Designing a minibinder against a DUF5348 protein

The target was a DUF5348 domain-containing protein from Chakrabartyella piscis, possibly just one domain of it. Its site combined an acidic helix face, neighbouring loops, and strands bearing glycines and tyrosines. The structures and binding effects described here, however plausible, are only predictions.

Target sequence: MITIQKALTDLKAVSYDFKKIAKQTGFEEYGDMSHLEVDYDNAEQVFYAHELNSIIDKIDDMVHRINYLNRPVCQTTTLHKNSNGRFETVSGHEYTCGSGIECLIDDDGEQEWVWASVEYSDRYYITCYGNPPLKSGMTVRIRG

Starting binder, 70 residues: MRRVTLDELRRFLNGEYSEEILRMMVRGGVNDADLYALNDYVDLLDRGEDPSYEPNRRYDKIMNRVDRHR

Co-folded model of the target and the binder:
């Protein structure tokens, strides 16, 4: 049995080892496979190159998520819709497609924090259960 | 590798595209949600804003489908 804080601290330490190993094997950026010896006329080699790239993406995302959760919340505030039709906080932090968002969702009278992505289909929404739309007055938080 | 440049992307989003760019976008399966994400991303860059990790990752995933690796 361990605490949440110990788990976050321990995983942060490990995340740097993953980043170091990825760089040592030559993977500096997602999508850059120029250091790999790949015969692009050989479908099997192309398959492995794509899977390696996918693995690197997962490592980068893991490192990002661990680091993000270790950052303290510095604002809890509300959304409003701006003149461009996008949602922003009182302080002017604007959400666009792909943006990460921590939002307080009301689910059948219960409130829970969700960490999701902002996307657009007819309106801005977040990618969590039910794909709820963003609305003015929604509570969000931002980390420092 | 043939990568779509930012200028080529801006022109594409404004309806000013070559046959080559159109074929790359179609082959990459660019859909309406992707187009909104590309437009948001270009808007951030044009305003001189740092998109940060998550919008950059969203953009990179689209363009990895579009760009050619030879």
């Amino acid at each position: 049995m361990i605490t949440i804080q110990k788990a976050l601290t321990d995983l942060k330490a490990v995340s740097y080892d993953f980043k170091k190993i990825a760089k040592q094997t030559g993977f500096e950026e997602y999508g850059d496979m120029s250091h790999l010896e790949v015969d692009y006329d050989n479908a099997e080699q192309v398959f492995y190159a794509h899977e390696l790239n996918s693995i690197i993406d997962k490592i980068d995302d893991m490192v990002h998520r661990i680091n993000y959760l270790n950052r303290p919340v510095c604002q809890t505030t509300t959304l409003h819709k701006n003149s461009n039709g996008r949602f922003e906080t009182v302080s002017g932090h604007e959400y666009t497609c792909g943006s990460g968002i921590e939002c307080l969702i009301d689910d059948d009278g219960e409130q829970e924090w969700v960490w999701a992505s902002v996307e657009y289909s007819d309106r801005y929404y977040i990618t969590c259960y039910g794909n709820p739309p963003l609305k003015s007055g929604m509570t969000v938080r931002i980390r420092g | 590798m043939r990568r779509v440049t930012l200028d080529e992307l801006r022109r594409f989003l404004n309806g000013e595209y070559s046959e080559e760019i159109l074929r790359m976008m179609v082959r990459g399966g660019v859909n309406d949600a992707d187009l909104y994400a590309l437009n948001d991303y270009v808007d951030l860059l044009d305003r001189g804003e740092d998109p940060s990790y998550e919008p950059n990752r969203r953009y990179d995933k689209i363009m990895n489908r579009v760009d050619r690796h030879r």

The starting binder engaged mainly through its third and fourth helices. On helix 3, Asp40 formed a salt bridge with target Arg86, hydrogen-bonded to target Tyr124 and the Cys97 backbone, and lay against target Thr96. On helix 4, Arg57 and Lys61 faced the acidic helix.

The first mutant, Ser52→Glu with Lys61→Arg, left the design a stronger predicted binder. Loop residue 52, previously without a steady partner, now grazed target His93, while Arg61 kept the salt bridge to target Asp57. Arginine may engage that carboxylate better, but the substitutions were not separated. Both were carried forward.

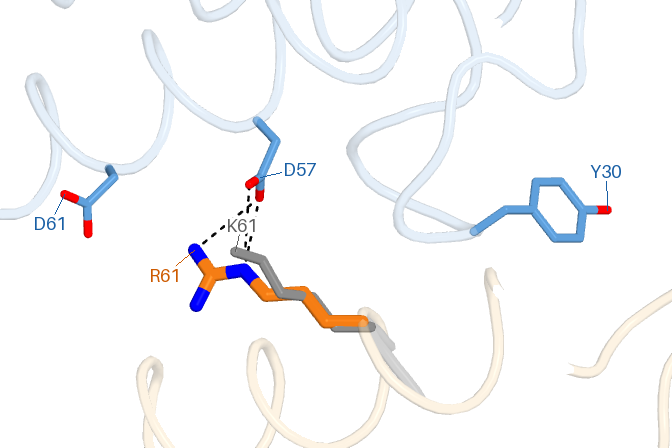
Lys61→Arg near target Tyr30, Asp57 and Asp61, with the old side chain gray, the new one orange and target residues blue. Dashes in these pictures mark polar contacts in a single prediction; the discussion ignores those that don't recur across predictions.

The computed outcome of Leu44→Val, Arg47→Val, Glu52→Lys and Arg70→Gly was a large loss of binding, with no reliable placement on the target. On helix 3, Leu44 had rested on target Thr96 and Arg47 had paired with target Glu94. Valine is shorter than either and uncharged, which may have mattered.

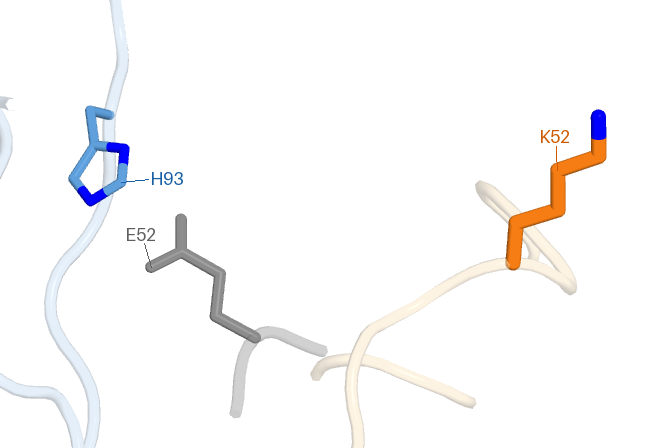
Glu52→Lys beside target His93, overlaid on the earlier pose.

The Arg61→Asn, Arg70→Tyr mutant, set against the running best, was predicted to bind far more weakly and could not be docked convincingly. Terminal Arg70 had only brushed target Tyr40, so the likelier cause was losing the binder's charge opposite target Asp57.

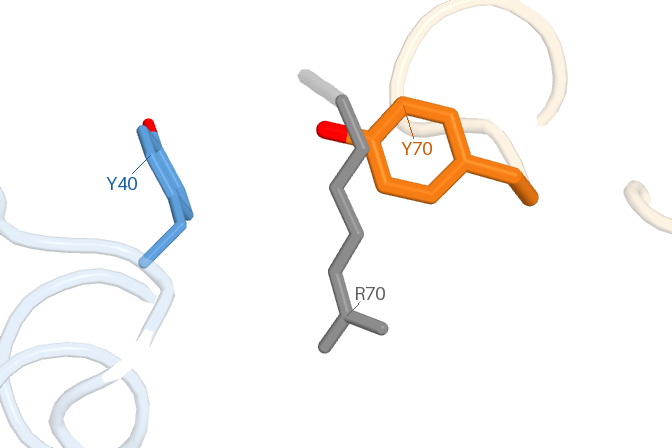
Arg70→Tyr beside target Tyr40, overlaid on the earlier pose.

Together, Tyr36→Asn, Asp40→Phe, Arg58→Asn and His69→Tyr sharply weakened predicted affinity, leaving the binding mode uncertain. Phenylalanine cannot reproduce Asp40's polar network. The mutant also gave up the ring lying on target Tyr120 and the charge pairing with target Glu119, so there were several suspects.

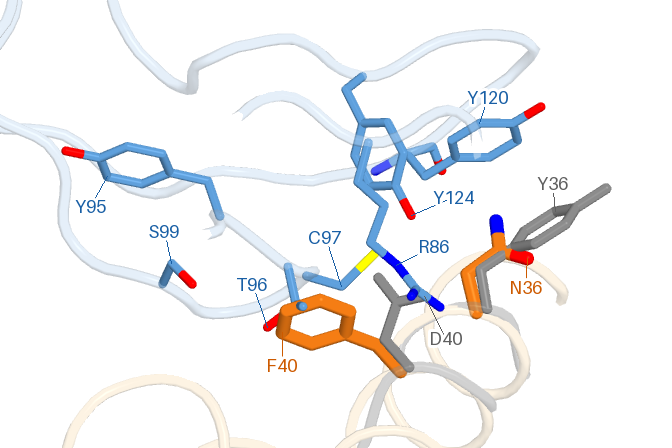
Asp40→Phe and Tyr36→Asn near target Arg86, Cys97, Tyr120 and Tyr124, overlaid on the earlier pose.

In silico, affinity with Leu44→Gln, Arg47→Lys, Tyr53→Phe and His69→Trp fell far below the running best, and no dependable complex emerged. Tyr53 had leaned on target His64, and His69 had hydrogen-bonded to target Tyr40. Both positions stayed aromatic and 47 stayed positive, so the old contacts offered no clear explanation.

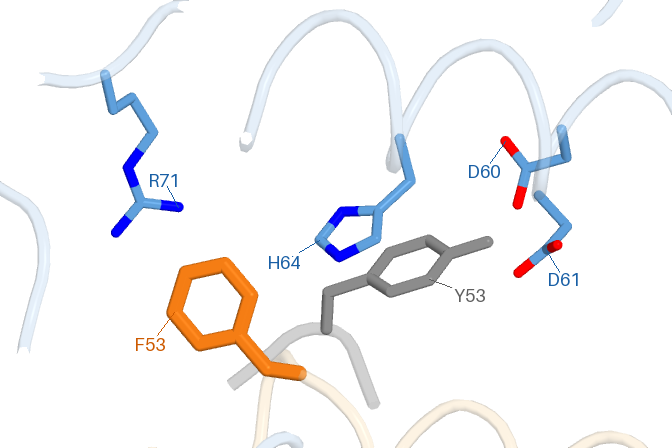
Tyr53→Phe near target Asp60, Asp61, His64 and Arg71, overlaid on the earlier pose.

Arg3→Met, Glu54→Ser, Asp60→Val and His69→Tyr made a much weaker predicted binder, without a trustworthy pose. Of these residues, Glu54 on helix 4 had been the most involved, hydrogen-bonding to target His64 and covering target Ser99 and Gly100. Serine has less reach, though its share of the loss was unknown.

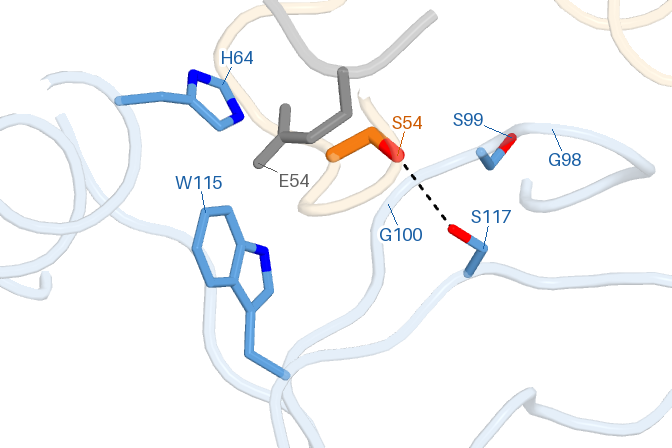
Glu54→Ser near target His64, Gly98, Ser99 and Gly100.

For Pro55→Gln, Arg58→Gln and Asp60→Tyr, all on helix 4, the modelled outcome was a loss of binding. Gln55 replaced proline's packing on target Gly98 and Ser99 with hydrogen bonds to target Thr96 and Ser99. Gln58 exchanged the salt bridge to target Glu119 for hydrogen bonds to it and the Gly98 backbone. Tyr60 settled against target Tyr30, which aspartate had only skimmed, and bonded to the target's Glu29 backbone. However, Leu44 left target Thr96 and Arg61 lost target Asp57, perhaps outweighing the new contacts.

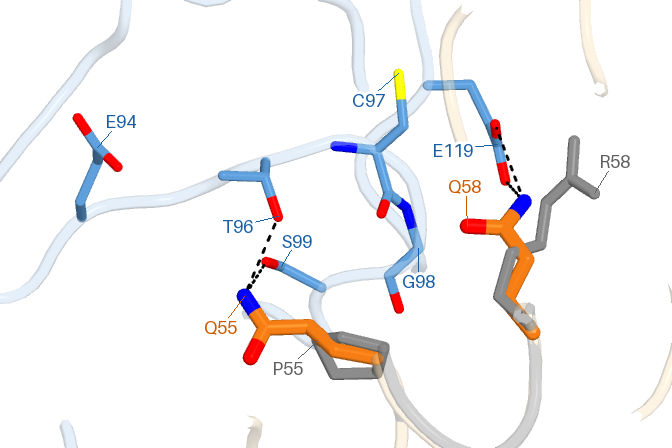
Pro55→Gln and Arg58→Gln near target Thr96, Gly98, Ser99 and Glu119.

The Glu52→Leu, Arg57→Asn mutant was predicted to be a far weaker binder than the running best, and its position was unresolved. Glu52 had made little contact, whereas Arg57 had paired with target Asp57. Again, stripping a positive charge from opposite the acidic helix seemed the likelier cause.

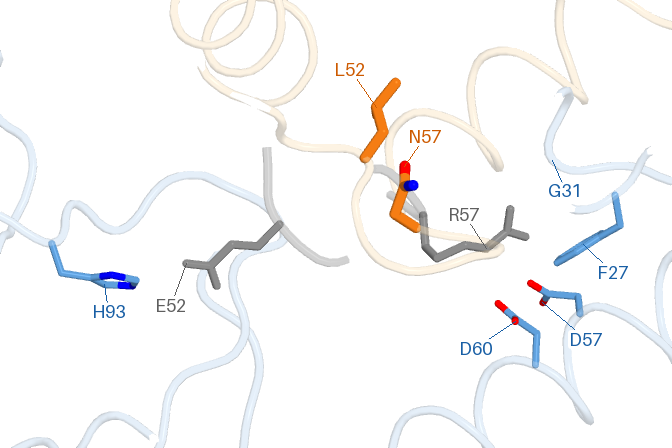
Arg57→Asn and Glu52→Leu with target Asp57, Asp60 and His93, overlaid on the earlier pose.

Asp40→Ile, Arg47→Gln, Asn64→Arg and His69→Arg greatly reduced expected affinity and gave no credible docking. Isoleucine offers nothing polar to target Arg86 or Tyr124, and glutamine cannot form a salt bridge with target Glu94. Any benefit from arginines facing the target's loops was insufficient.

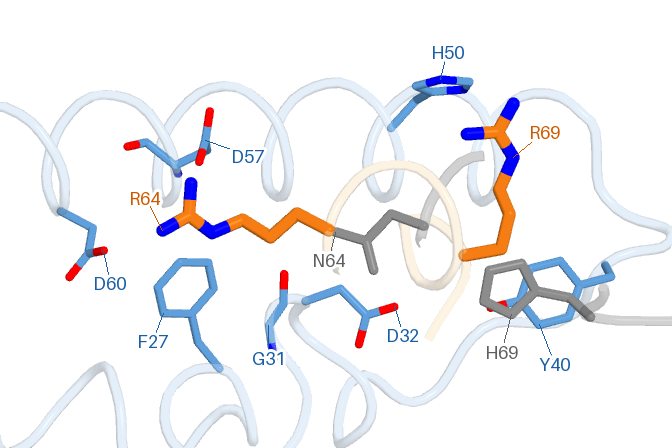
His69→Arg and Asn64→Arg near target Gly31, Asp32 and Tyr40, overlaid on the earlier pose.

With Glu54→Gln and Asn64→Lys, computed affinity declined relative to the running best. The binder shifted, and Gln54 lay on target His93 instead of His64, while Lys64 only skirted the loop around target Tyr30. Helix 3 gained packing on target Cys97 and Glu94, but the binder's Tyr53 and Pro55 lost theirs, apparently a poor exchange.

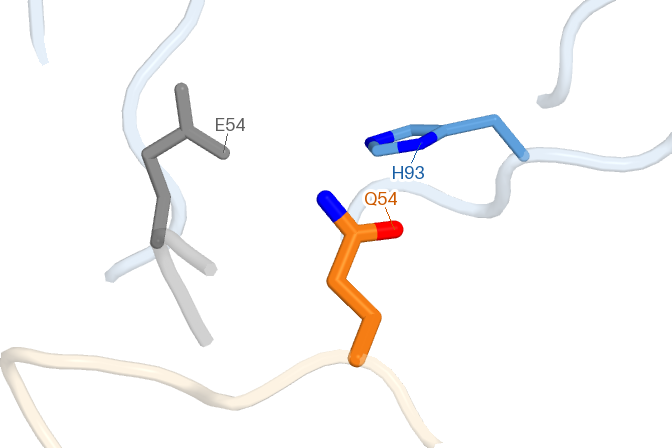
Glu54→Gln beside target His93, with the old binder overlaid on the new pose.

Tyr36→Gln, Glu54→Tyr and Asn64→Arg left a far weaker predicted binder with no well-defined pose. The ring packing on target Tyr120 was removed, and a new one at 54 may have crowded target Ser99 and Gly100.

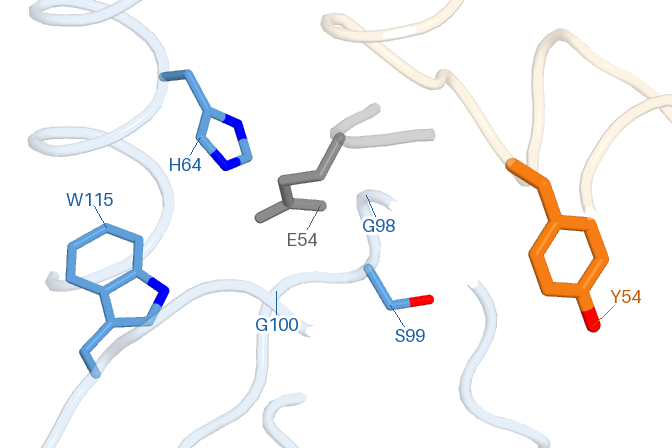
Glu54→Tyr near target His64, Ser99, Gly100 and Trp115, overlaid on the earlier pose.

The predicted outcome of Leu44→His, Tyr53→Met, Glu54→Thr and His69→Ile was a large loss of binding, with placement in doubt. Both partners of target His64 changed at once, as did those of target Thr96 and Tyr40 at positions 44 and 69, so no single cause could be assigned.

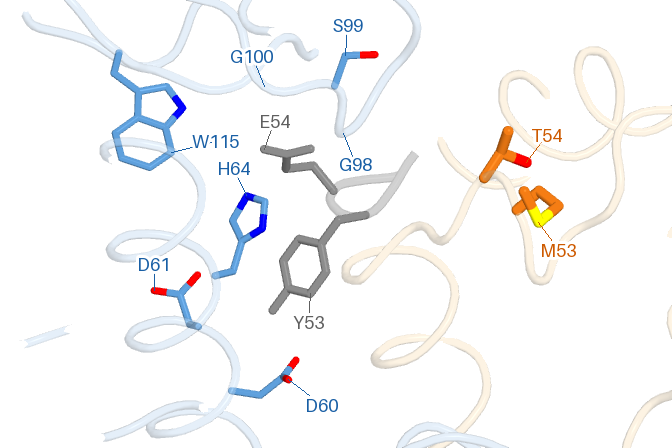
Glu54→Thr and Tyr53→Met near target Asp61, His64 and Ser99, overlaid on the earlier pose.

Set against the running best, the Tyr53→Leu, Glu54→Asp mutant was expected to bind much more weakly, and it lacked a reliable pose. This confined the changes to the pair on target His64. Keeping a hydrophobic group and an acid was evidently not enough, suggesting that shape or reach mattered.

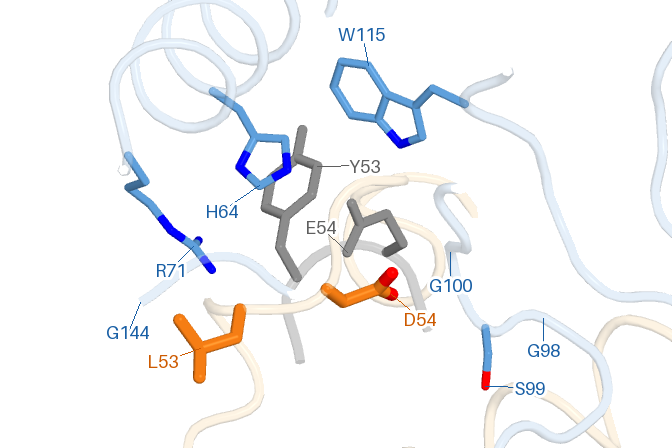
Glu54→Asp and Tyr53→Leu near target His64, Arg71, Ser99 and Gly100.

Combining Glu54→Gly with Pro55→Gln, Arg58→Gln and Asp60→Tyr improved predicted affinity. The latter three had lost ground on their own, so glycine made the difference in this background. It gave up the hydrogen bond to target His64, but Gln55 now added a backbone-to-backbone hydrogen bond with target Gly98. Gln58 and Tyr60 made much the same contacts as in that triple mutant, and Leu44 and Arg61 again lost theirs. Meanwhile Tyr36 reached target Tyr124, Ala37 met target Cys97, and Glu52 settled on target Ser99. Removing the side chain probably let the binder sit closer to the strand. All four substitutions were kept.

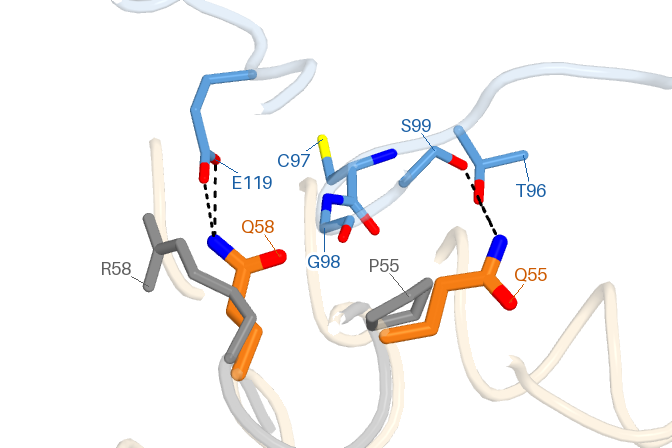
Pro55→Gln and Arg58→Gln near target Thr96, Gly98, Ser99 and Glu119.

In silico, Tyr36→Glu, Ala37→Ile, Asp40→Tyr and Glu52→Val lowered affinity steeply from the new running best and left the complex uncertain. They removed the ring on target Tyr120 and Tyr124 and the acid opposite target Arg86. Isoleucine may also have been too bulky against target Cys97.

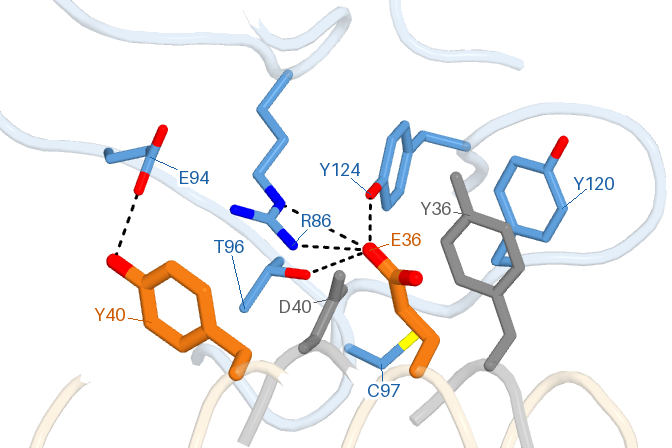
Asp40→Tyr and Tyr36→Glu near target Arg86, Cys97, Tyr120 and Tyr124.

Asn31→Thr, Ala33→Val and Asp34→Glu made a stronger predicted binder, and all were carried forward. Positions 31 and 34 had no steady target contact before or after. Val33, on helix 3, lightly touched target Glu119, Ser121 and Tyr125 as well as Tyr120. Arg61 regained target Asp57, while Gln58 came off target Cys97. Better edge packing or a steadier helix might have helped, but these modest changes did not clearly explain the gain.

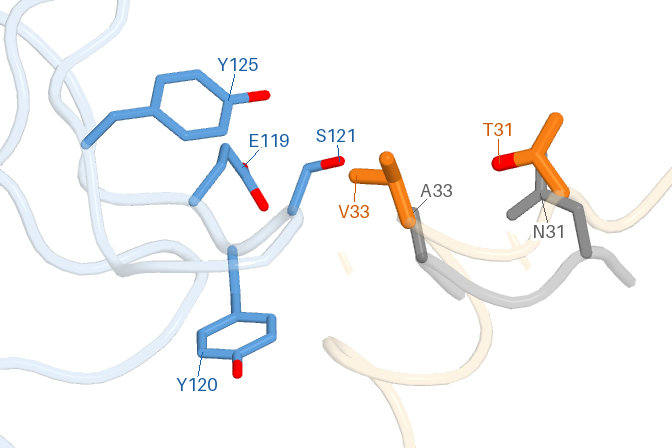
Ala33→Val and Asn31→Thr with target Glu119, Tyr120, Ser121 and Tyr125.

The modelled outcome of Asp40→Asn, Arg57→His, Tyr60→Phe and His69→Arg was a large loss of binding. Asn40 hydrogen-bonded to target Thr96 but lost target Arg86, Tyr124 and the Cys97 backbone. His57 managed a hydrogen bond to target Asp57 where arginine had bridged to Asp57 and Asp61. The salt bridges of binder Asp43 and Arg47 also disappeared. Phe60 and Arg69 kept their packing, pointing to the lost charges as the probable cause.

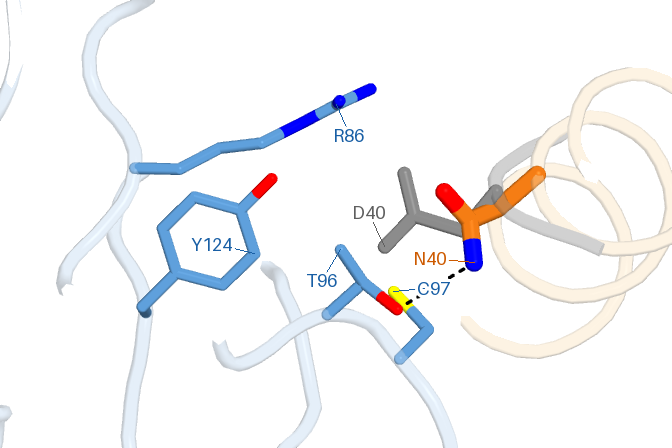
Asp40→Asn near target Arg86, Thr96, Cys97 and Tyr124.

The best design overall was the one completed by Asn31→Thr, Ala33→Val and Asp34→Glu. It also carried Glu52, Gly54, Gln55, Gln58, Tyr60 and Arg61, and was predicted to bind far better than the start, with a confidently modelled interface.

Final binder: MRRVTLDELRRFLNGEYSEEILRMMVRGGVTDVELYALNDYVDLLDRGEDPEYGQNRQYYRIMNRVDRHR

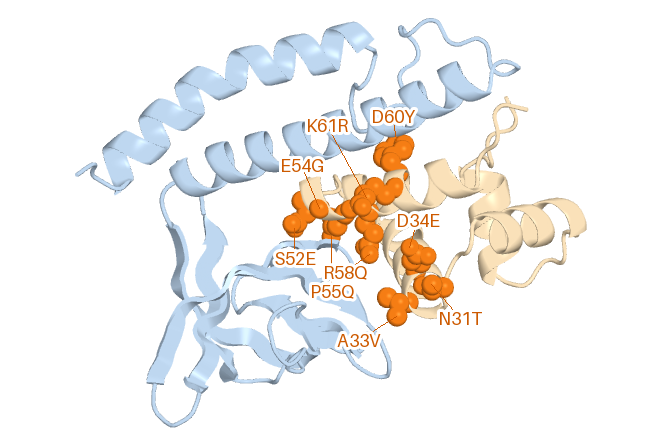
The final complex, with the target pale blue, the binder pale orange and side chains that differ from the start as orange spheres.

For this target, the predictions favored complementary charges: binder Asp40 and Asp43 facing target Arg86, Arg47 facing target Glu94, and Arg57 and Arg61 facing the acidic helix. They favored tyrosines at binder positions 36, 53 and 60, against target Tyr120, His64 and Tyr30 respectively, and a small Ala37 against target Cys97. Along the target's Gly98 strand they favored hydrogen-bonding glutamines at 55 and 58, provided that 54 was glycine. Since substitutions always came in groups, the cautions are inferences: avoid neutralizing binder positions 40, 47, 57 or 61, removing the rings at 36 or 53, or crowding the target's strand.